Biochemist: A loop tyrosine, with several binder side chains gathered around it, marks this site on a bacterial methylated-DNA--protein-cysteine methyltransferase. The target is: MSKHRKTKKDNTKHRVMQAISEIPFGKTISYSQLAKNIGEKGKTRYIASFLKLNAYPIAIPCHRVIKKDGDYGNYALGKELKKYLIEWEKKLIKP

The starting minibinder, 93 residues long, is: MERVRRAARGMRRALEEEDYDVALRKGMENYVRLLRAAVEDGNEELVDFAPLIMNRAGPDVAYIALGGDDEEEAERRMRRIRRYFRILVEAVQ

Co-folded model of the target and the binder:
């Protein structure tokens, strides 16, 4: 049985998750850069609020979004695990 | 280790779901429980291995979760997701 899926979603949550899914392993971006990337410059807090709605942690890598000043910020699975994941990924891509 | 194994059994049950969105949601709920339990137990091997597996599955999970529109591609990606889930489940034994 074929399942016809409506793939075009214009809601903000979908756009946020799509942009996050494109952050490469071992890289991070800021919340303000994330907002800019989806055309919502100046709405950083609003855009950041969607990260807690991520039902697919690690696979949709919201742990890769941090504050501009280097503070990791909040994470659905806890700040300590977020720090661990970020550092673990950077370690694995080091030459 | 008992909470990790319970979560793994939940992931195994998720593999039986025919609806892709249901299978993925159930699988991810149990993956999160598994990872949390591994952290709380100090299971260093699993705390590395579980995210490694999910990172490998990540592009396929994102395709399904974000509503990719090609049914044949979705089937191929879901097949890979199920294989990754199974690998993690079997490693917990």
């Amino acid at each position: 049985m074929s399942k016809h899926r409506k793939t075009k979603k214009d809601n903000t949550k979908h756009r946020v998750m799509q942009a996050i899914s494109e952050i490469p392993f071992g890289k991070t971006i800021s919340y303000s850069q994330l907002a800019k990337n989806i055309g919502e410059k100046g709405k950083t807090r609003y855009i950041a609020s969607f990260l807690k709605l991520n039902a697919y942690p690690i696979a949709i890598p919201c742990h890769r979004v941090i504050k501009k000043d280097g503070d990791y910020g909040n994470y659905a699975l806890g700040k300590e695990l977020k720090k661990y994941l970020i550092e673990w990924e950077k370690k694995l891509i080091k030459p | 280790m008992e909470r990790v194994r319970r979560a793994a059994r939940g992931m195994r049950r998720a593999l039986e779901e025919e609806d892709y969105d249901v299978a993925l949601r159930k699988g991810m709920e149990n993956y999160v429980r598994l990872l949390r339990a591994a952290v709380e137990d100090g299971n260093e091997e699993l705390v590395d291995f579980a995210p490694l597996i999910m990172n490998r599955a990540g592009p396929d999970v994102a395709y399904i979760a974000l509503g990719g529109d090609d049914e044949e591609e979705a089937e191929r990606r879901m097949r890979r997701i199920r294989r990754y889930f199974r690998i993690l489940v079997e490693a917990v034994q």

Structural biologist: The binder meets that tyrosine, Y56, and the surrounding surface with its second and third helices. All structures and outcomes here come from comparing computed models, not from measurement.

Biochemist: Is there any binding benefit from M28H/V32N/V39F/M54I?

Structural biologist: Yes, a predicted benefit, making this the running best. On binder helix 2, H28 keeps the contact with target Y56 and adds a hydrogen bond to the P57 backbone. N32 reaches target L77 as well as P57. Where valine only grazed target L81, F39 lies against E80, L81 and Y84. On helix 3, I54 still covers target I58 and A59. The new bond and larger ring plausibly help, but neither is isolated.

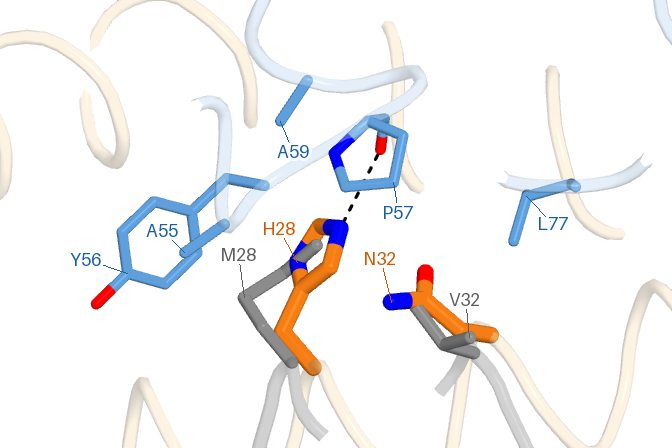
M28H and V32N near target Y56, P57 and L77, with old side chains gray, new ones orange and target residues blue. These views use one predicted model apiece and draw its polar contacts as dashes; the text counts only contacts that most of the models share.

Biochemist: Can I order H28M/D48S without worrying about losing binding?

Structural biologist: No, binding is predicted to drop. Methionine still touches target Y56 but cannot donate a hydrogen bond to the P57 backbone. S48, on helix 3, keeps aspartate's bonds to target Y84 and W88, so position 28 is the likelier cause.

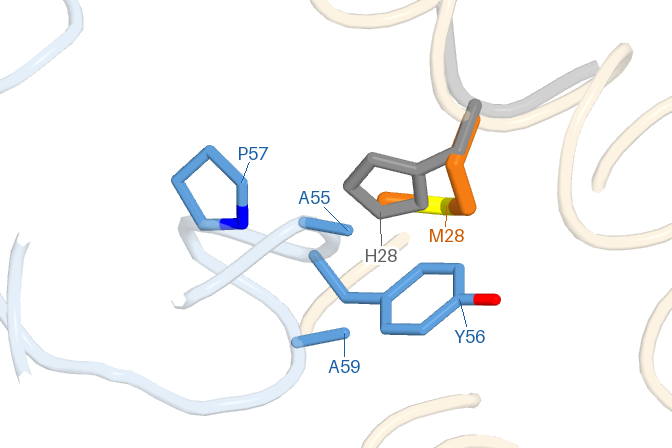
H28M beside target Y56 and P57.

Biochemist: Should the D48M/D69G variant bind worse than the running best?

Structural biologist: Yes, it is expected to. M48 rests against target W88 but gives up aspartate's hydrogen bonds to Y84 and W88, which may be the cost. Binder loop position 69 makes no lasting contact either way.

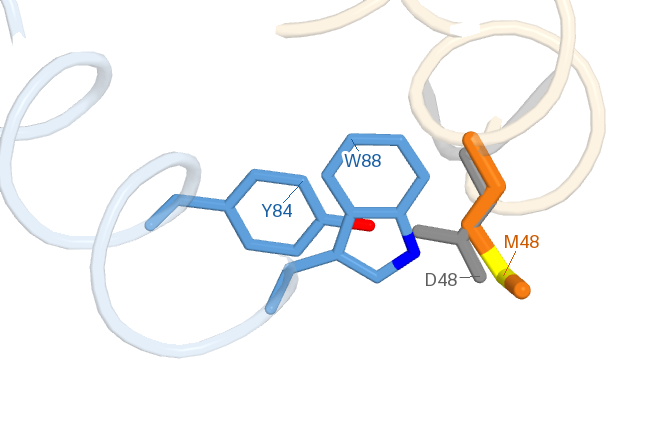
D48M beside target Y84 and W88.

Biochemist: If R25D/V61L were the only difference, would binding remain the same?

Structural biologist: No, predicted binding falls sharply. R25 on helix 2 only brushed target Y56, while V61 on helix 3 sat against Y56 and A59. The variant cannot be placed reliably, so contacts cannot tell us whether the charge reversal or leucine's shape is responsible.

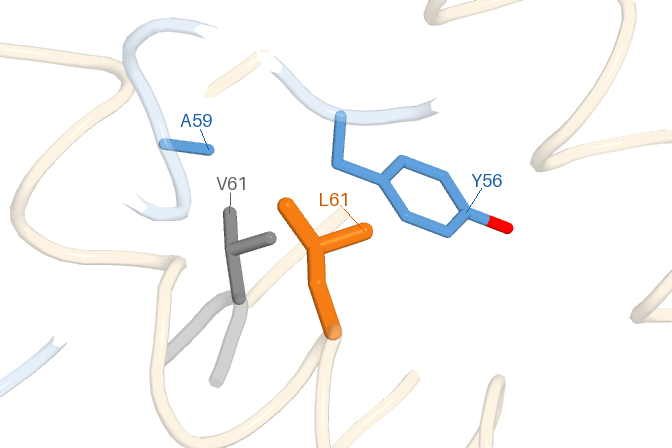
V61L with target Y56 and A59.

Biochemist: Does N55T/V61I strengthen or weaken the complex?

Structural biologist: It strengthens the modelled complex, and both substitutions carry forward. On helix 3, T55 stays against target F25 but loses asparagine's hydrogen bond to R64. I61 meets target Y56 and A59, as valine did. Its extra carbon may fill the space better while preserving valine's branching, though the contacts show no obvious gain.

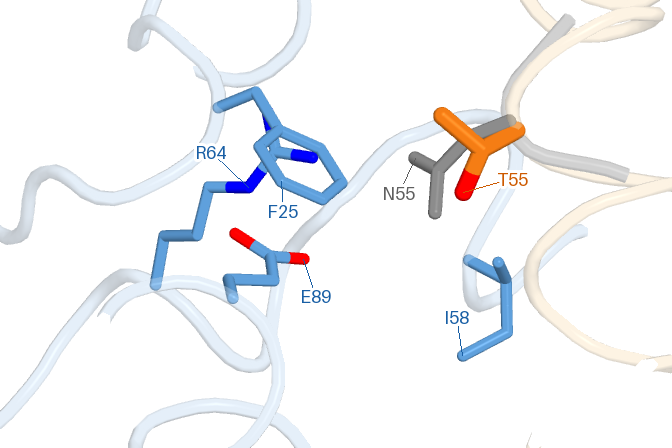
N55T near target F25 and R64.

Biochemist: Does I61T/L66F make the binder less effective?

Structural biologist: Yes, far less, by prediction. Position 61 lets go of target Y56 and A59, and position 66, also on helix 3, leaves target H14 and M17. The binder shifts, losing its H28 hydrogen bond and contacts from I54 and T55. A polar group in a hydrophobic spot, a bulky ring, or both could dislodge it.

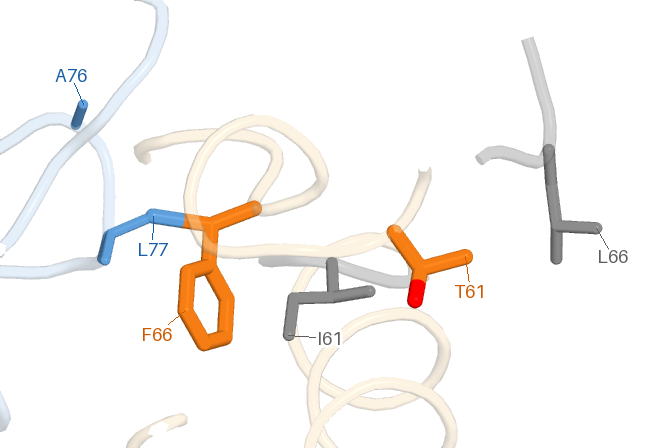
I61T and L66F, with the old binder laid onto the new pose and target A76 and L77 drawn.

Biochemist: Does F39I/D48S offer any benefit?

Structural biologist: None, it is a large predicted liability. I39 merely skims target L81, where the ring spanned E80, L81 and Y84. Serine this time loses the bonds to target Y84 and W88, and binder N32 and L35 shed contacts too. Since serine kept those bonds alongside F39, the ring may help seat this region.

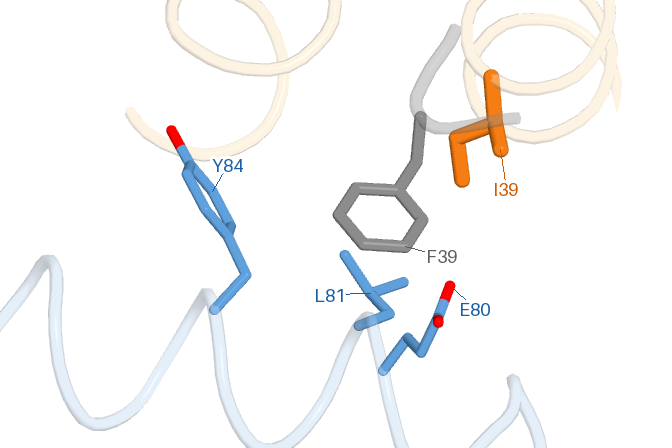
F39I near target E80, L81 and Y84.

Biochemist: Could I order L24I/R36H and expect to keep binding?

Structural biologist: No, expect a steep drop. On helix 2, I24 still meets target Y56, and position 36 goes from glancing contacts with target A76, L77 and L81 to grazing L77 alone. Binder L35 loses target I58, but such small changes do not explain the size of the drop.

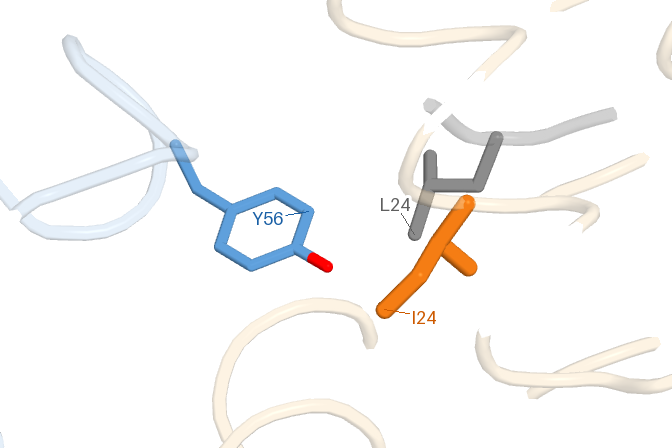
L24I beside target Y56.

Biochemist: In deciding what to keep, should I expect G27I/H28M/N32Q/F39V to bind worse than the running best?

Structural biologist: Yes, far worse in the prediction, with no dependable arrangement of the complex. It removes the histidine that bonded to target P57 and the ring that covered L81 and Y84. It also lengthens binder residue 32 and adds bulk at 27, which had no stable contact. Any of these could contribute.

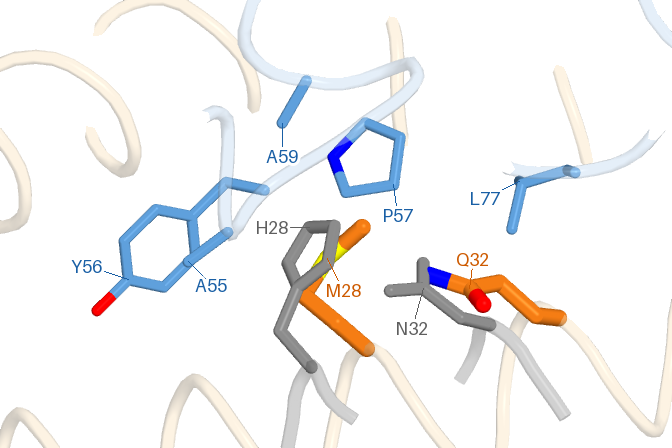
H28M and N32Q with target Y56, P57 and L77.

Biochemist: With only F39M/L52K changed, would binding stay the same?

Structural biologist: No, computed binding decreases greatly. M39 retains target L81 but loses E80 and Y84, and binder D48 loses its bond to Y84. On helix 3, K52 keeps leucine's contact with target W88 and adds L92. That points to the missing ring, whose broad face a flexible chain may not replace.

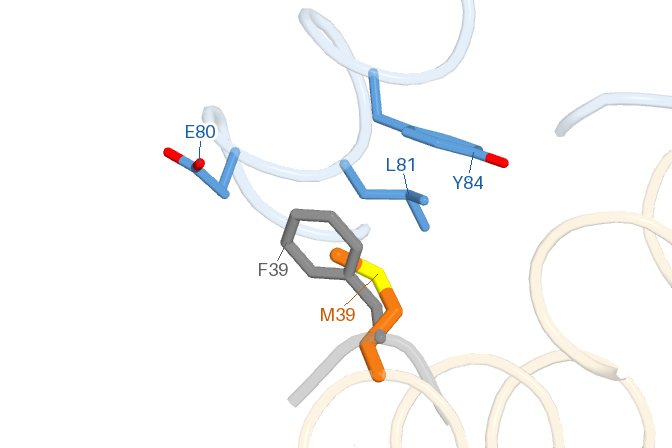
F39M near target E80, L81 and Y84.

Biochemist: Is the complex stronger or weaker with L24I/L35F/P51I/L66M?

Structural biologist: Weaker, as modelled. I24 keeps target Y56, F35 on helix 2 adds target L77 and L85, and I51 on helix 3 adds target Y84. M66 trades target H14, including a hydrogen bond from the binder backbone, for Q18 and I60, and binder I54 loses target A59. Touching more residues need not mean fitting better.

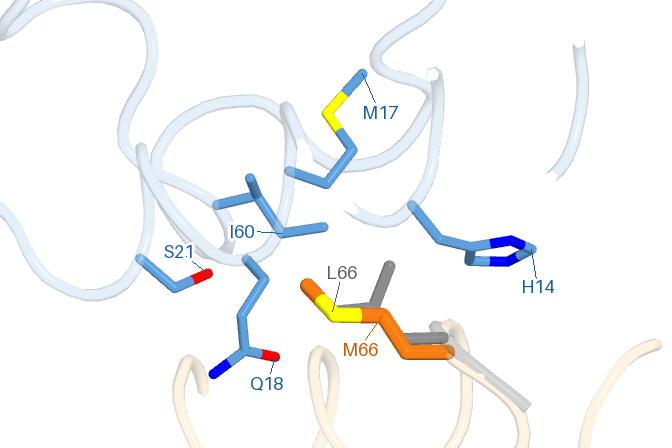
L66M among target H14, M17, Q18 and I60.

Biochemist: Does Y31V/L52R render the binder less effective?

Structural biologist: No, it is predicted to be more effective and becomes the running best. V31 on helix 2 gives up tyrosine's contact with target I58, while R52 spans target W88 and L92. Target Y84 now bonds to the binder's V47 backbone instead of D48. Arginine's flat, charged tip may suit tryptophan, but lysine reached the same residues in a losing variant, and neither substitution appears alone.

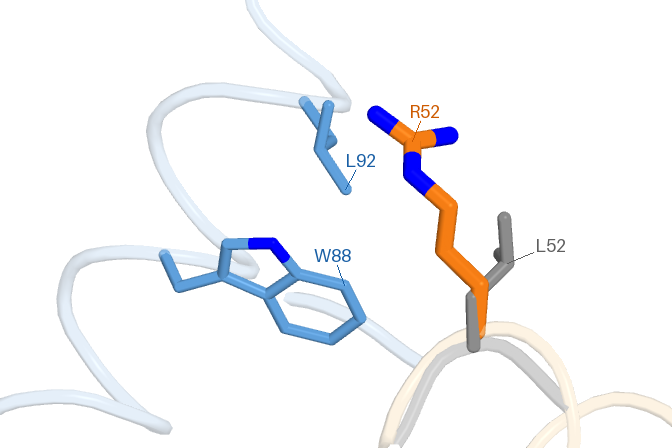
L52R beside target W88 and L92.

Biochemist: Any gain from L24N/H28F/F39R/I54A?

Structural biologist: None, the predicted penalty is large. N24 and F28 both touch target Y56, but F28 lacks the bond to P57, despite reaching A59. R39 keeps only target Y84, and A54 only target I58. Lost hydrogen bonding and thinner hydrophobic packing probably combine.

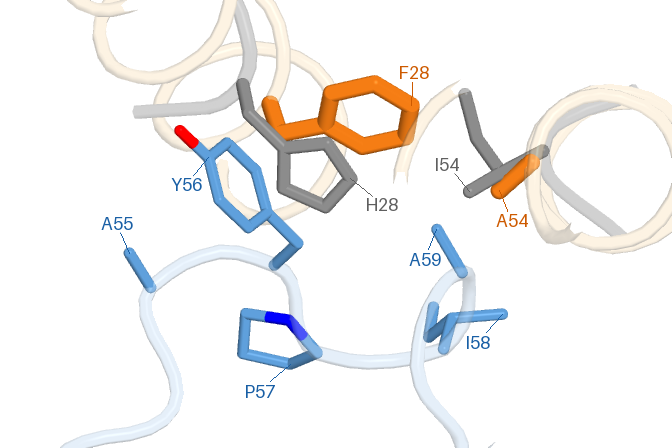
H28F and I54A near target Y56, P57, I58 and A59.

Biochemist: Is L24V/F39L/I54Y/A62S safe to order?

Structural biologist: No, binding is expected to fall a long way, and no trustworthy placement emerges. The side chains facing target Y56 and Y84 shrink, and tyrosine may crowd target I58 and A59. Binder A62, on helix 3, scarcely reached target S21 and I60. The cause remains uncertain.

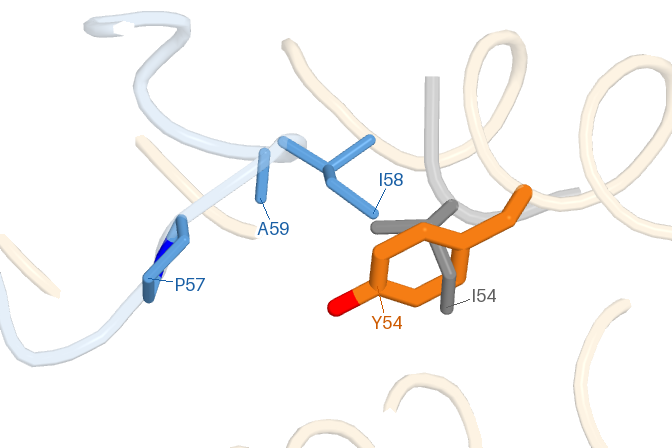
I54Y with target P57, I58 and A59.

Biochemist: Should L35V/F39Q/I54F/L66F bind worse than the running best?

Structural biologist: Yes, much worse by prediction, again without a reliable bound structure. Valine and glutamine offer less hydrophobic surface toward target L81, while the new rings may be too bulky beside target I58 and M17. That is inference from the old contacts alone.

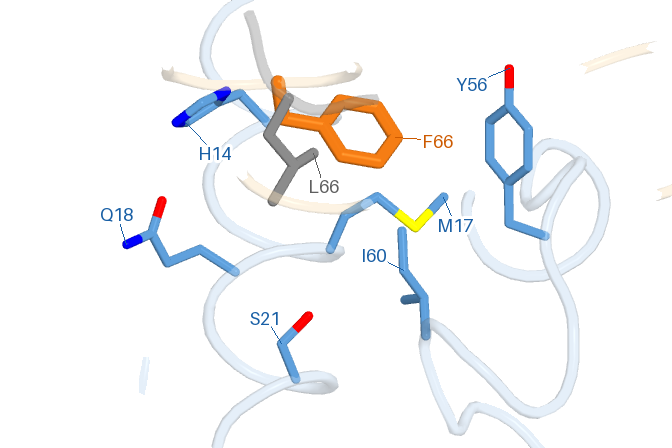
L66F, with the variant laid onto the earlier design's pose, near target H14, M17 and I60.

Biochemist: Does R36K/I54V strengthen or weaken the complex?

Structural biologist: Neither, as computed, so the running best stands. K36 only brushes target L77 and L81, where arginine rested on L77. V54 preserves the contacts with target I58 and A59, suggesting that a slightly smaller branched side chain fits.

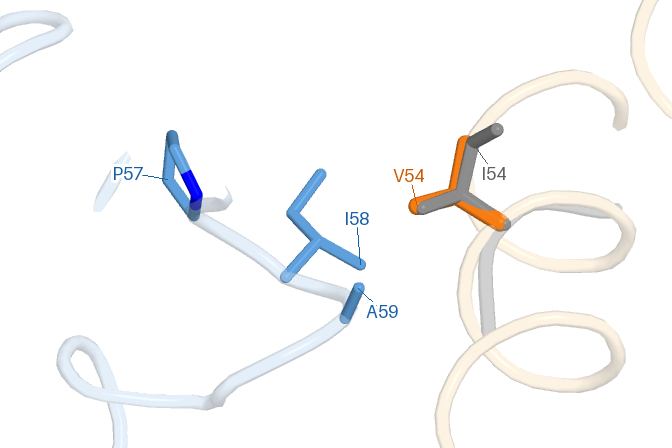
I54V beside target I58 and A59.

Biochemist: Which design comes out best overall?

Structural biologist: The one carrying M28H/Y31V/V32N/V39F/L52R/M54I/N55T/V61I. Its interface is confidently modelled, and it is predicted to bind far better than the start: MERVRRAARGMRRALEEEDYDVALRKGHENVNRLLRAAFEDGNEELVDFAPRIITRAGPDIAYIALGGDDEEEAERRMRRIRRYFRILVEAVQ

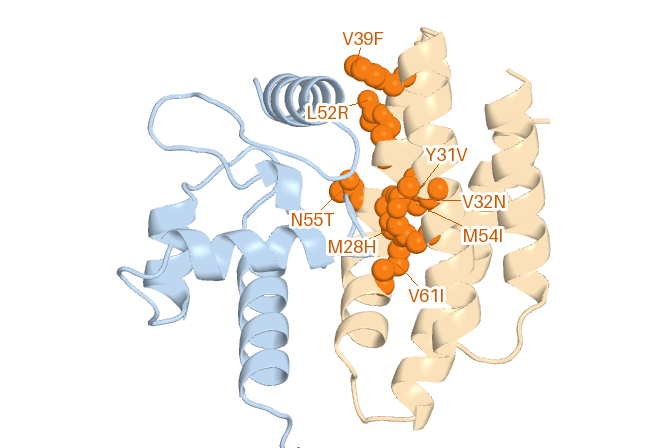
The whole final complex, with the target pale blue, the binder pale orange and side chains that differ from the start as orange spheres.

Biochemist: So what does this target want from a binder?

Structural biologist: Around the target's loop from Y56 to A59, the predictions favor a histidine at binder position 28 to bond with the backbone, with leucine at 24 and branched aliphatic side chains at 54 and 61. Along the target helix bearing Y84 and W88, they favor phenylalanine at 39, a hydrogen-bonding aspartate at 48 and arginine at 52. Leucine at 66 suits target H14 and M17.

They disfavor replacing binder H28, F39 or L66, putting rings at 54, or making 61 polar. Every variant combines substitutions, so these preferences are inferred, with the most repeated support for keeping F39.